An arginine on one helix of the target, a DUF86 domain-containing protein from a Verrucomicrobiota bacterium, stood out at the binding site: acidic side chains from two helices of a 77-residue minibinder converged on it. Nothing here was measured; the structures were computed, and every binding outcome was inferred from them.

Target sequence: MSRHDPRVSLLQMQDYARRAQGVIGAHTLEDLSKDDVVRLAIERALEVIGEAANRFPAEFRAKYPDVEWRKIIGMRNVLIHGYDIVQSDVLWDTVQESLPTLLNQIEQMLRDLEKP

Starting binder sequence: QLRITRRQLEQGLALLADLFAEEDAGEDDSESSYRNPDSPPFQAFFAWLDRNFPGTESIAVWLRLADEYEERRRAAA

Structure prediction before any mutation:
């Protein structure tokens, strides 16, 4: 019995990836280092993305091997484990370098789910 | 700049092999070790991470180890 709707999780990932990009686009790396609100917004977005990715069953994830499922889910695990200090430059680089590709992958997965 | 010794790299990769054992065997489900913070492999990996990289570098270490793990799995296939 499935309790997971993949569309809900993909839309959540899409929403929070776009939110993270919006925050980064409106700020500087220095802002991320010095402003807890900015940093926490990025951290929360990445945690939500990883938690949503964690809900997919293995057979769904096997259809999309180019998606870095382990890294996405593991990011959430690292963030929930190590609250004390997170390097702002790593958060910045993750959003700038990884999320555009992930957003394209999410969009393709959503299109695939719309087909009979 | 992130510095991982060769010994740390091999230790981390061995712990990731335990963490992903169910998924790598095709037996991944909601109780798989990497999904469950209470599982012994999850706790072992993060205890090792805290001991070897106290403080700020956990995300960078994770990304480096995950890349190396996947690279080695791909090369072994």
């Amino acid at each position: 019995m499935s309790r997971h709707d993949p569309r809900v999780s993909l839309l959540q990932m899409q929403d929070y990836a776009r939110r993270a990009q919006g925050v980064i686009g409106a700020h500087t790396l220095e802002d991320l280092s010095k402003d807890d609100v900015v940093r926490l917004a990025i951290e929360r977005a990445l945690e939500v993305i990883g938690e949503a990715a964690n809900r997919f069953p293995a057979e769904f994830r096997a259809k999309y091997p180019d998606v870095e499922w382990r890294k996405i889910i593991g990011m959430r695990n690292v963030l929930i484990h190590g609250y004390d200090i997170v390097q702002s430059d790593v958060l910045w680089d993750t959003v700038q370098e990884s999320l555009p590709t992930l957003l394209n992958q999410i969009e393709q997965m959503l299109r695939d789910l719309e087909k009979p | 700049q992130l510095r991982i010794t060769r010994r740390q790299l091999e230790q981390g990769l061995a712990l990731l092999a335990d963490l992903f054992a169910e998924e790598d065997a095709g037996e991944d489900d909601s109780e798989s070790s990497y999904r469950n913070p209470d599982s012994p492999p999850f706790q072992a990996f993060f205890a090792w991470l805290d001991r070897n990289f106290p403080g700020t570098e956990s995300i960078a270490v994770w990304l480096r180890l995950a890349d190396e793990y996947e690279e080695r799995r791909r090369a072994a296939a």

That arginine, R70, formed salt bridges with binder E23, D24 and E70 and lay against binder F20. Target R61 and K71 offered further positive charge. A nonpolar patch including target M75, V78, V86 and V90 received the binder's third helix, while the second helix covered target N77 and H81. Each variant was compared with the working design, meaning the best sequence up to that point.

## Variant 1: D67Q

D67Q, in the binder's third helix, was predicted to be harmful. The aspartate had formed a salt bridge with target K71, despite sitting near the like charge of target E68. With glutamine, the binder could not be placed reliably. The attraction to the lysine probably outweighed the repulsion, and D67 stayed.

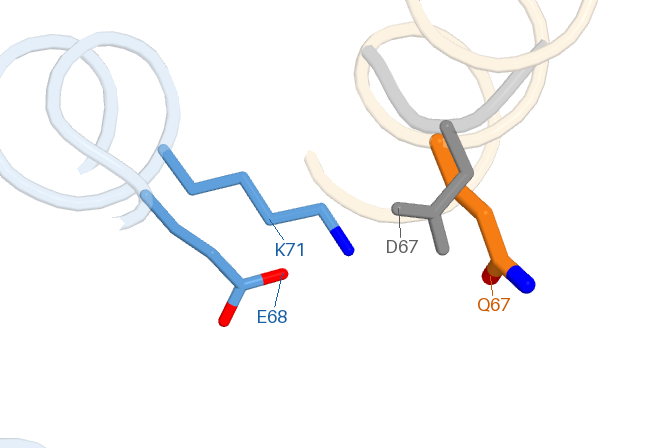
D67Q beside target E68 and K71, with the old side chain gray, the new one orange and target residues blue. Dashes in these pictures mark polar contacts in a single prediction; the text follows the consensus of the predictions, so the two can differ.

## Variant 2: E23R

E23R, in the first helix, brought a large predicted loss and was dropped. The glutamate had bridged target R61 and R70. The variant gave no trustworthy binding arrangement, but placing a positive charge between two arginines would plausibly turn attraction into repulsion.

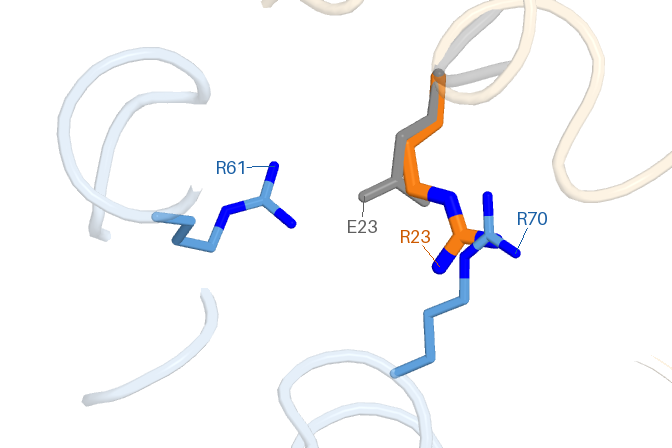
E23R laid onto the earlier design's pose, with target R61 and R70.

## Variant 3: L63W

L63W was predicted to be harmless, though no improvement. This third-helix leucine had only grazed target K71, M75, V90 and T94. Tryptophan rested against K71 and T94, while binder I59 lost contact with target M75. The changes may have cancelled, and the working design kept leucine.

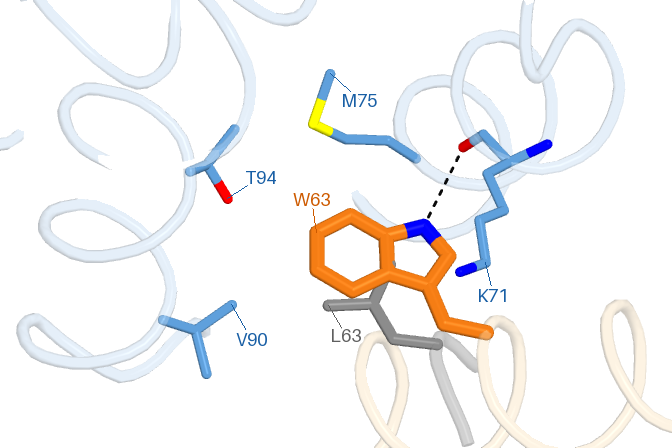
L63W among target K71, M75, V90 and T94.

## Variant 4: D67Y

D67Y was expected to hurt badly and was discarded. Like glutamine, tyrosine removed the charge that had paired with target K71 and left the binder's placement uncertain. Both results suggested that the charge mattered, with the bulky ring perhaps adding a further penalty.

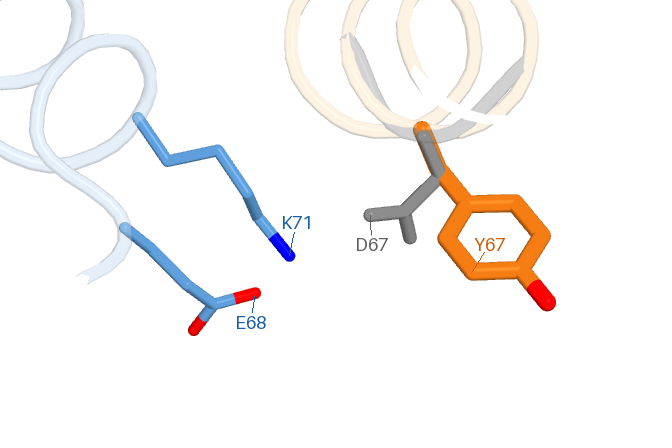
D67Y superimposed on the earlier design's pose, with target E68 and K71.

## Variant 5: S58A

S58A, in the third helix, gave a predicted gain and entered the working design. Serine had hardly reached target V78, whereas alanine sat against target Y83. Binder D50 gained a hydrogen bond to that tyrosine, binder T56 formed a backbone-to-backbone hydrogen bond with target Q87, and binder I59 exchanged target L79 for L91. Alanine favors helices and has no hydroxyl to bury, which may have helped this segment settle.

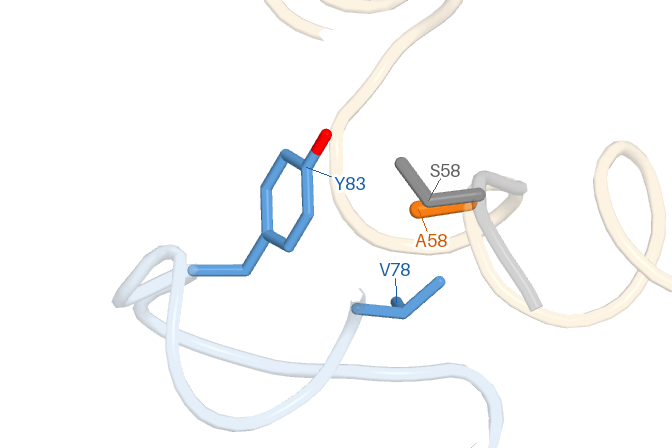
S58A with target V78 and Y83.

## Variant 6: G55L

A predicted loss followed G55L, near the start of the third helix. Glycine had skimmed target Y83, I85 and V86. Leucine leaned on I85, but the bond from binder T56 to target Q87 disappeared, as did the contact between binder I59 and target L91. The added bulk may have shifted the helix, and glycine was retained.

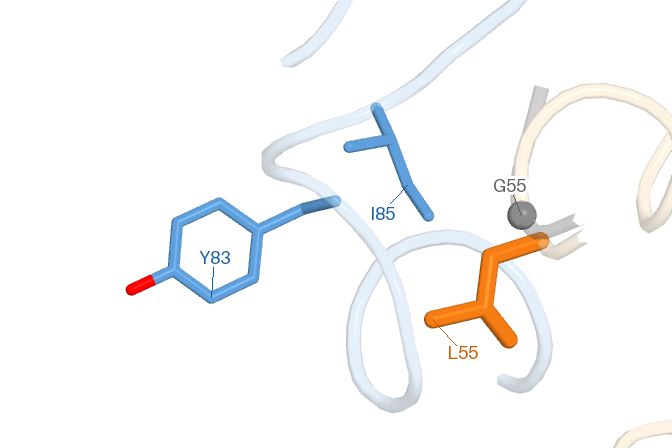
G55L next to target Y83 and I85.

## Variant 7: R35N

The loop mutation R35N was predicted to be neutral and was not kept. Arginine had hydrogen-bonded to the backbone of target N54 and F56, while lying near the positive target R61. Asparagine bonded to N54 alone, and some third-helix contacts rearranged, with the backbone bond to target Q87 lost. Relief from repulsion may have balanced the missing bonds.

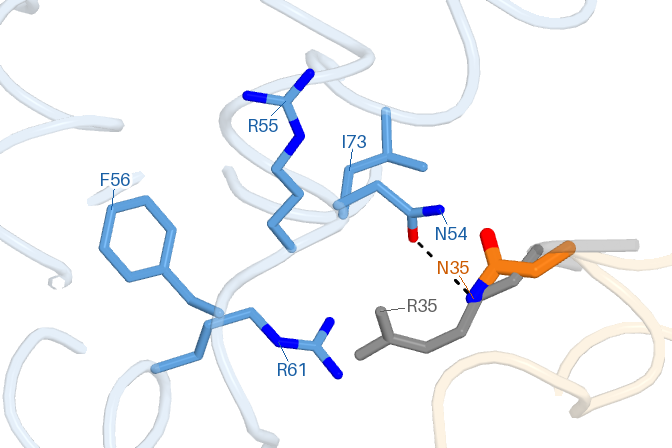
R35N with target N54, R55, F56, R61 and I73.

## Variant 8: I59L

I59L was expected to help and was carried forward. From the third helix, isoleucine had contacted target M75, V78, V86, V90 and L91; leucine kept all but L91. The contacts alone did not explain the gain. Leucine branches farther from the backbone, so it may have suited the helix or the patch's shape better.

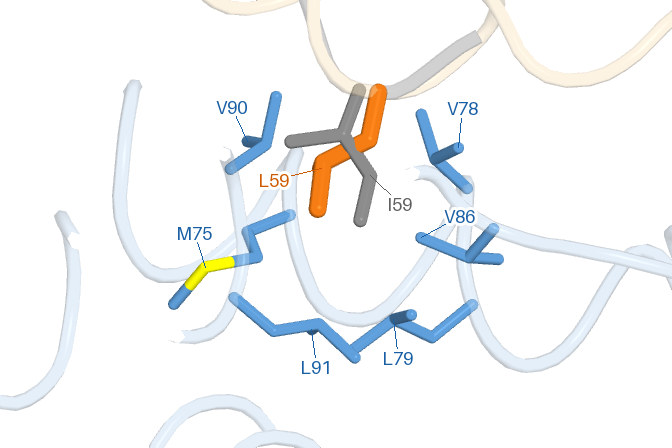
I59L amid target M75, V78, L79, V86, V90 and L91.

## Variant 9: A60T

At the next position, A60T was predicted to be harmful, so alanine remained. It had made only glancing contact with target Q87 and V90. Threonine hydrogen-bonded to Q87, but binder T56 lost its backbone bond to the same residue. That exchange, or threonine's poorer fit in helices, may have outweighed new contacts with target N54 and M75 elsewhere.

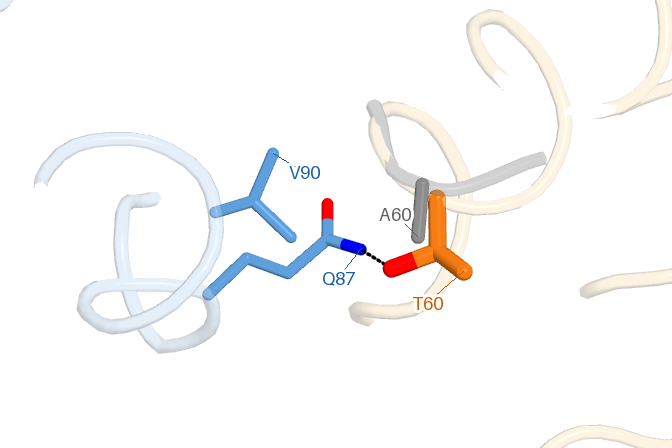
A60T near target Q87 and V90.

## Variant 10: L59W

L59W produced a large predicted loss and was rejected. Tryptophan kept leucine's contacts with target M75, V86 and V90, gave up V78 and reached target L46. Binder T56 lost its hold on target I85 and Q87, and binder W62 lost its hydrogen bond to the backbone of target K71. The ring was probably too large to fit without displacing the helix.

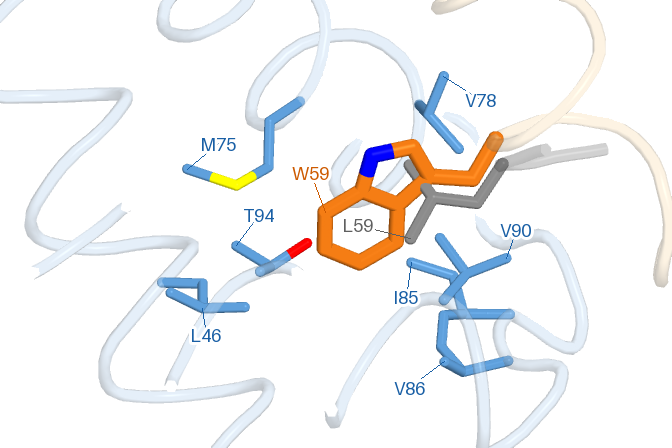
L59W with target L46, M75, V78, I85, V86, V90 and T94.

## Variant 11: F20M

F20M, in the first helix, was expected to hurt and was set aside. Both side chains touched target R70, but with methionine the salt bridge from binder E23 to R70 was lost. Binder Y34 moved its hydrogen bonding from target R61 to the backbone of target R70 and G74, and binder W62 no longer lay against target K71. A flat aromatic ring may have positioned the arginine better than a flexible chain.

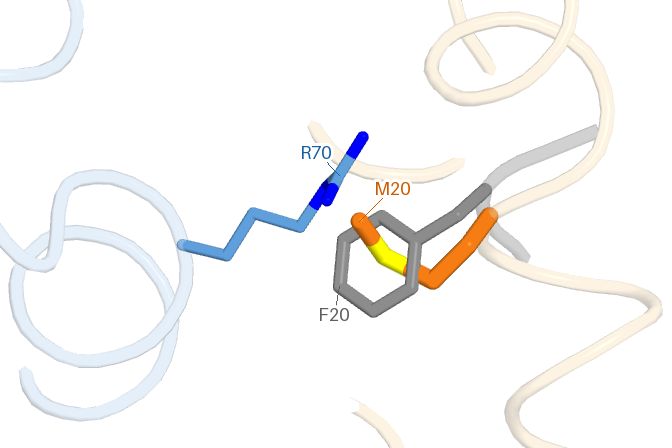
F20M against target R70.

## Variant 12: D28E

D28E was predicted to be helpful and joined the working design. The loop aspartate had touched target A58 and paired with target R61, yet glutamate made no lasting contact. Neighboring binder D29 took over both roles, binder E23 drew against target R70, and binder Y34 lost its bond to R61. The benefit seemed indirect, perhaps arising from a rearranged loop.

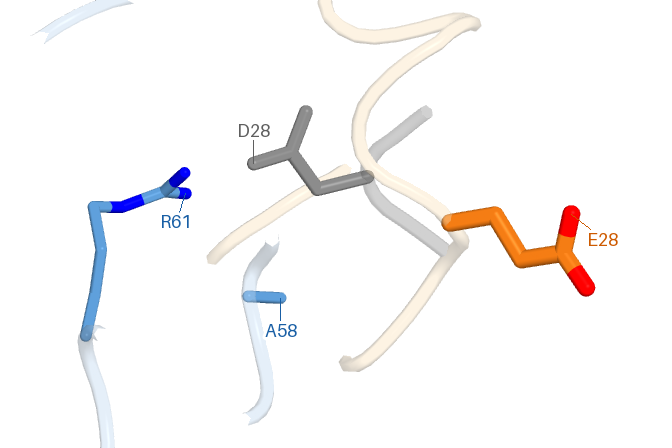
D28E with target A58 and R61.

## Variant 13: W62V

W62V, in the third helix, was a predicted loss. Tryptophan had spanned target K71, G74, M75 and V78 and hydrogen-bonded to the K71 backbone. Valine reached only G74 and V78, and binder D29 lost its recent contacts. New contacts elsewhere apparently could not replace the broad ring and its hydrogen bond, so W62 stayed.

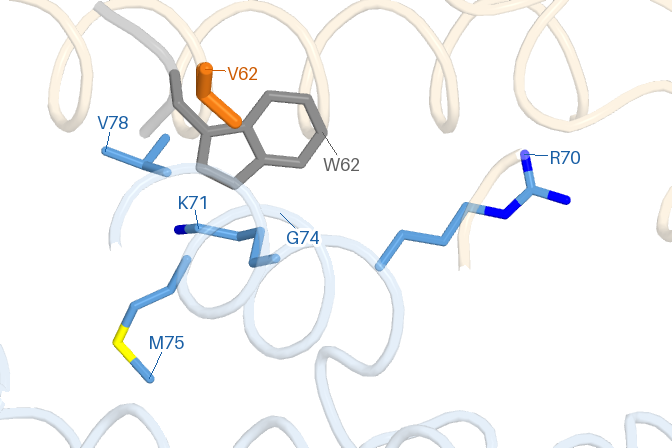
W62V beside target R70, K71, G74, M75 and V78.

## Variant 14: E23D

E23D was predicted to be harmless but offered no advantage, and was not adopted. Aspartate preserved the salt bridges to target R61 and R70, though it lacked glutamate's additional packing against R70. Together with E23R, this suggested that charge mattered more than length here.

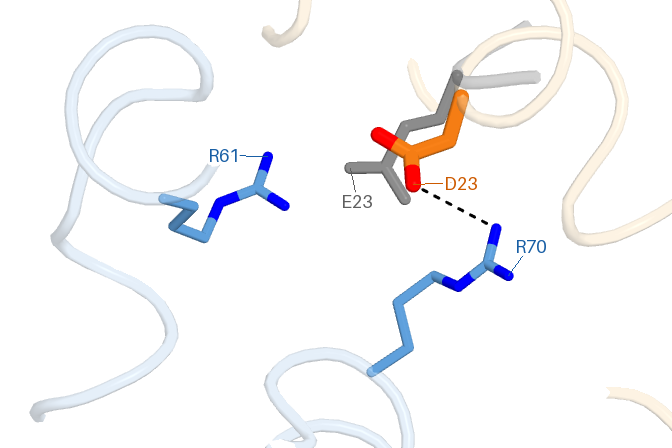
E23D with target R61 and R70.

## Variant 15: L49K

L49K, in the second helix, left predicted binding about the same, and leucine was kept. It had just brushed target Y83, whereas lysine formed a salt bridge with target D84. The binder's loop gained contacts too, but binder D50 lost its hydrogen bonds to target H81 and Y83, possibly offsetting the additions.

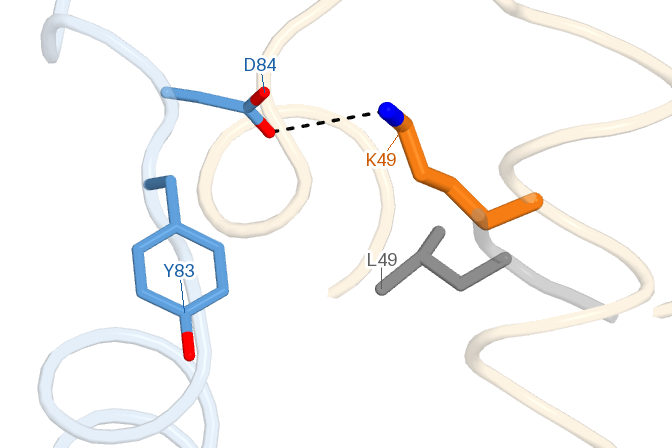
L49K near target Y83 and D84.

## Variant 16: L63M

L63M yielded a predicted gain and was kept. In the working design, leucine had rested against target K71; methionine held that contact and added target M75. The binder's loop gained contacts with target N54, R61 and N77, while binder T56 and L59 lost target I85 and V78, respectively. A slender, flexible chain may have reached M75 more readily than leucine or the tryptophan tried in an earlier background.

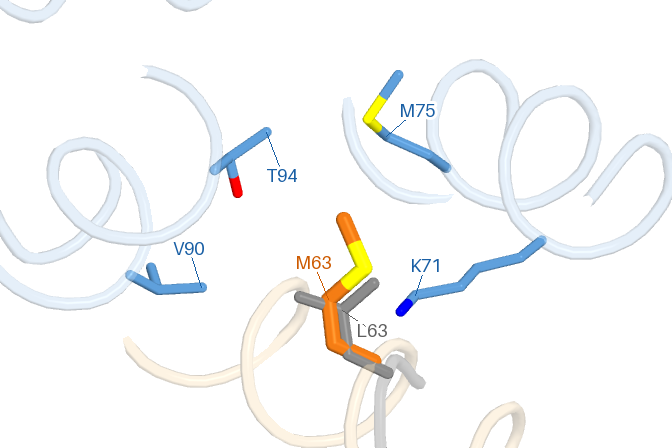
L63M among target K71, M75, V90 and T94.

## The final design

The best design carried D28E, S58A, I59L and L63M. It showed a large predicted gain over the start, and its interface was modelled with confidence.

Final binder sequence: QLRITRRQLEQGLALLADLFAEEDAGEEDSESSYRNPDSPPFQAFFAWLDRNFPGTEALAVWMRLADEYEERRRAAA

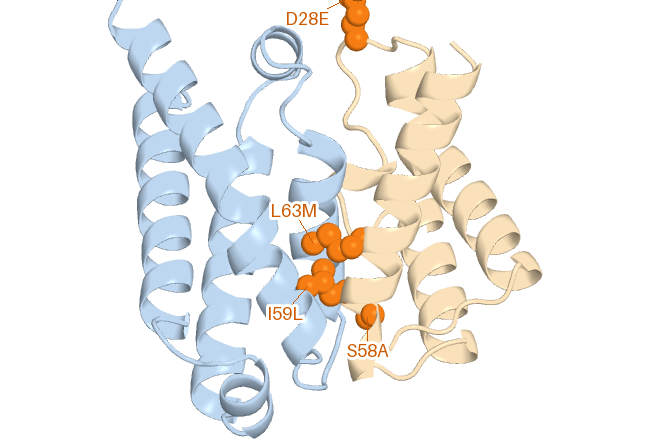
The whole final complex, with the target pale blue, the binder pale orange and side chains that differ from the start as orange spheres.

## What this target wanted from a binder

The predictions favored acidic side chains facing the target's basic residues: glutamate or aspartate at binder position 23 for R61 and R70, and aspartate at 67 for K71. Phenylalanine at 20 suited target R70 better than methionine. Binder D24 and E70 also paired with R70, and binder Y34, F42, F46 and D50 covered the surface around target N77 and H81, although none of these was varied.

On the nonpolar patch, the predictions favored leucine at binder position 59, tryptophan at 62 and methionine at 63, with small residues nearby: glycine at 55 and alanine at 58 and 60. Glutamate was preferred at 28, despite making no steady contact itself.

They argued against reversing the charge at 23, removing it at 67, shrinking 62, or adding bulk at 55, 59 or 60. A new hydrogen bond or salt bridge did not ensure a predicted gain when existing bonds were lost along the way.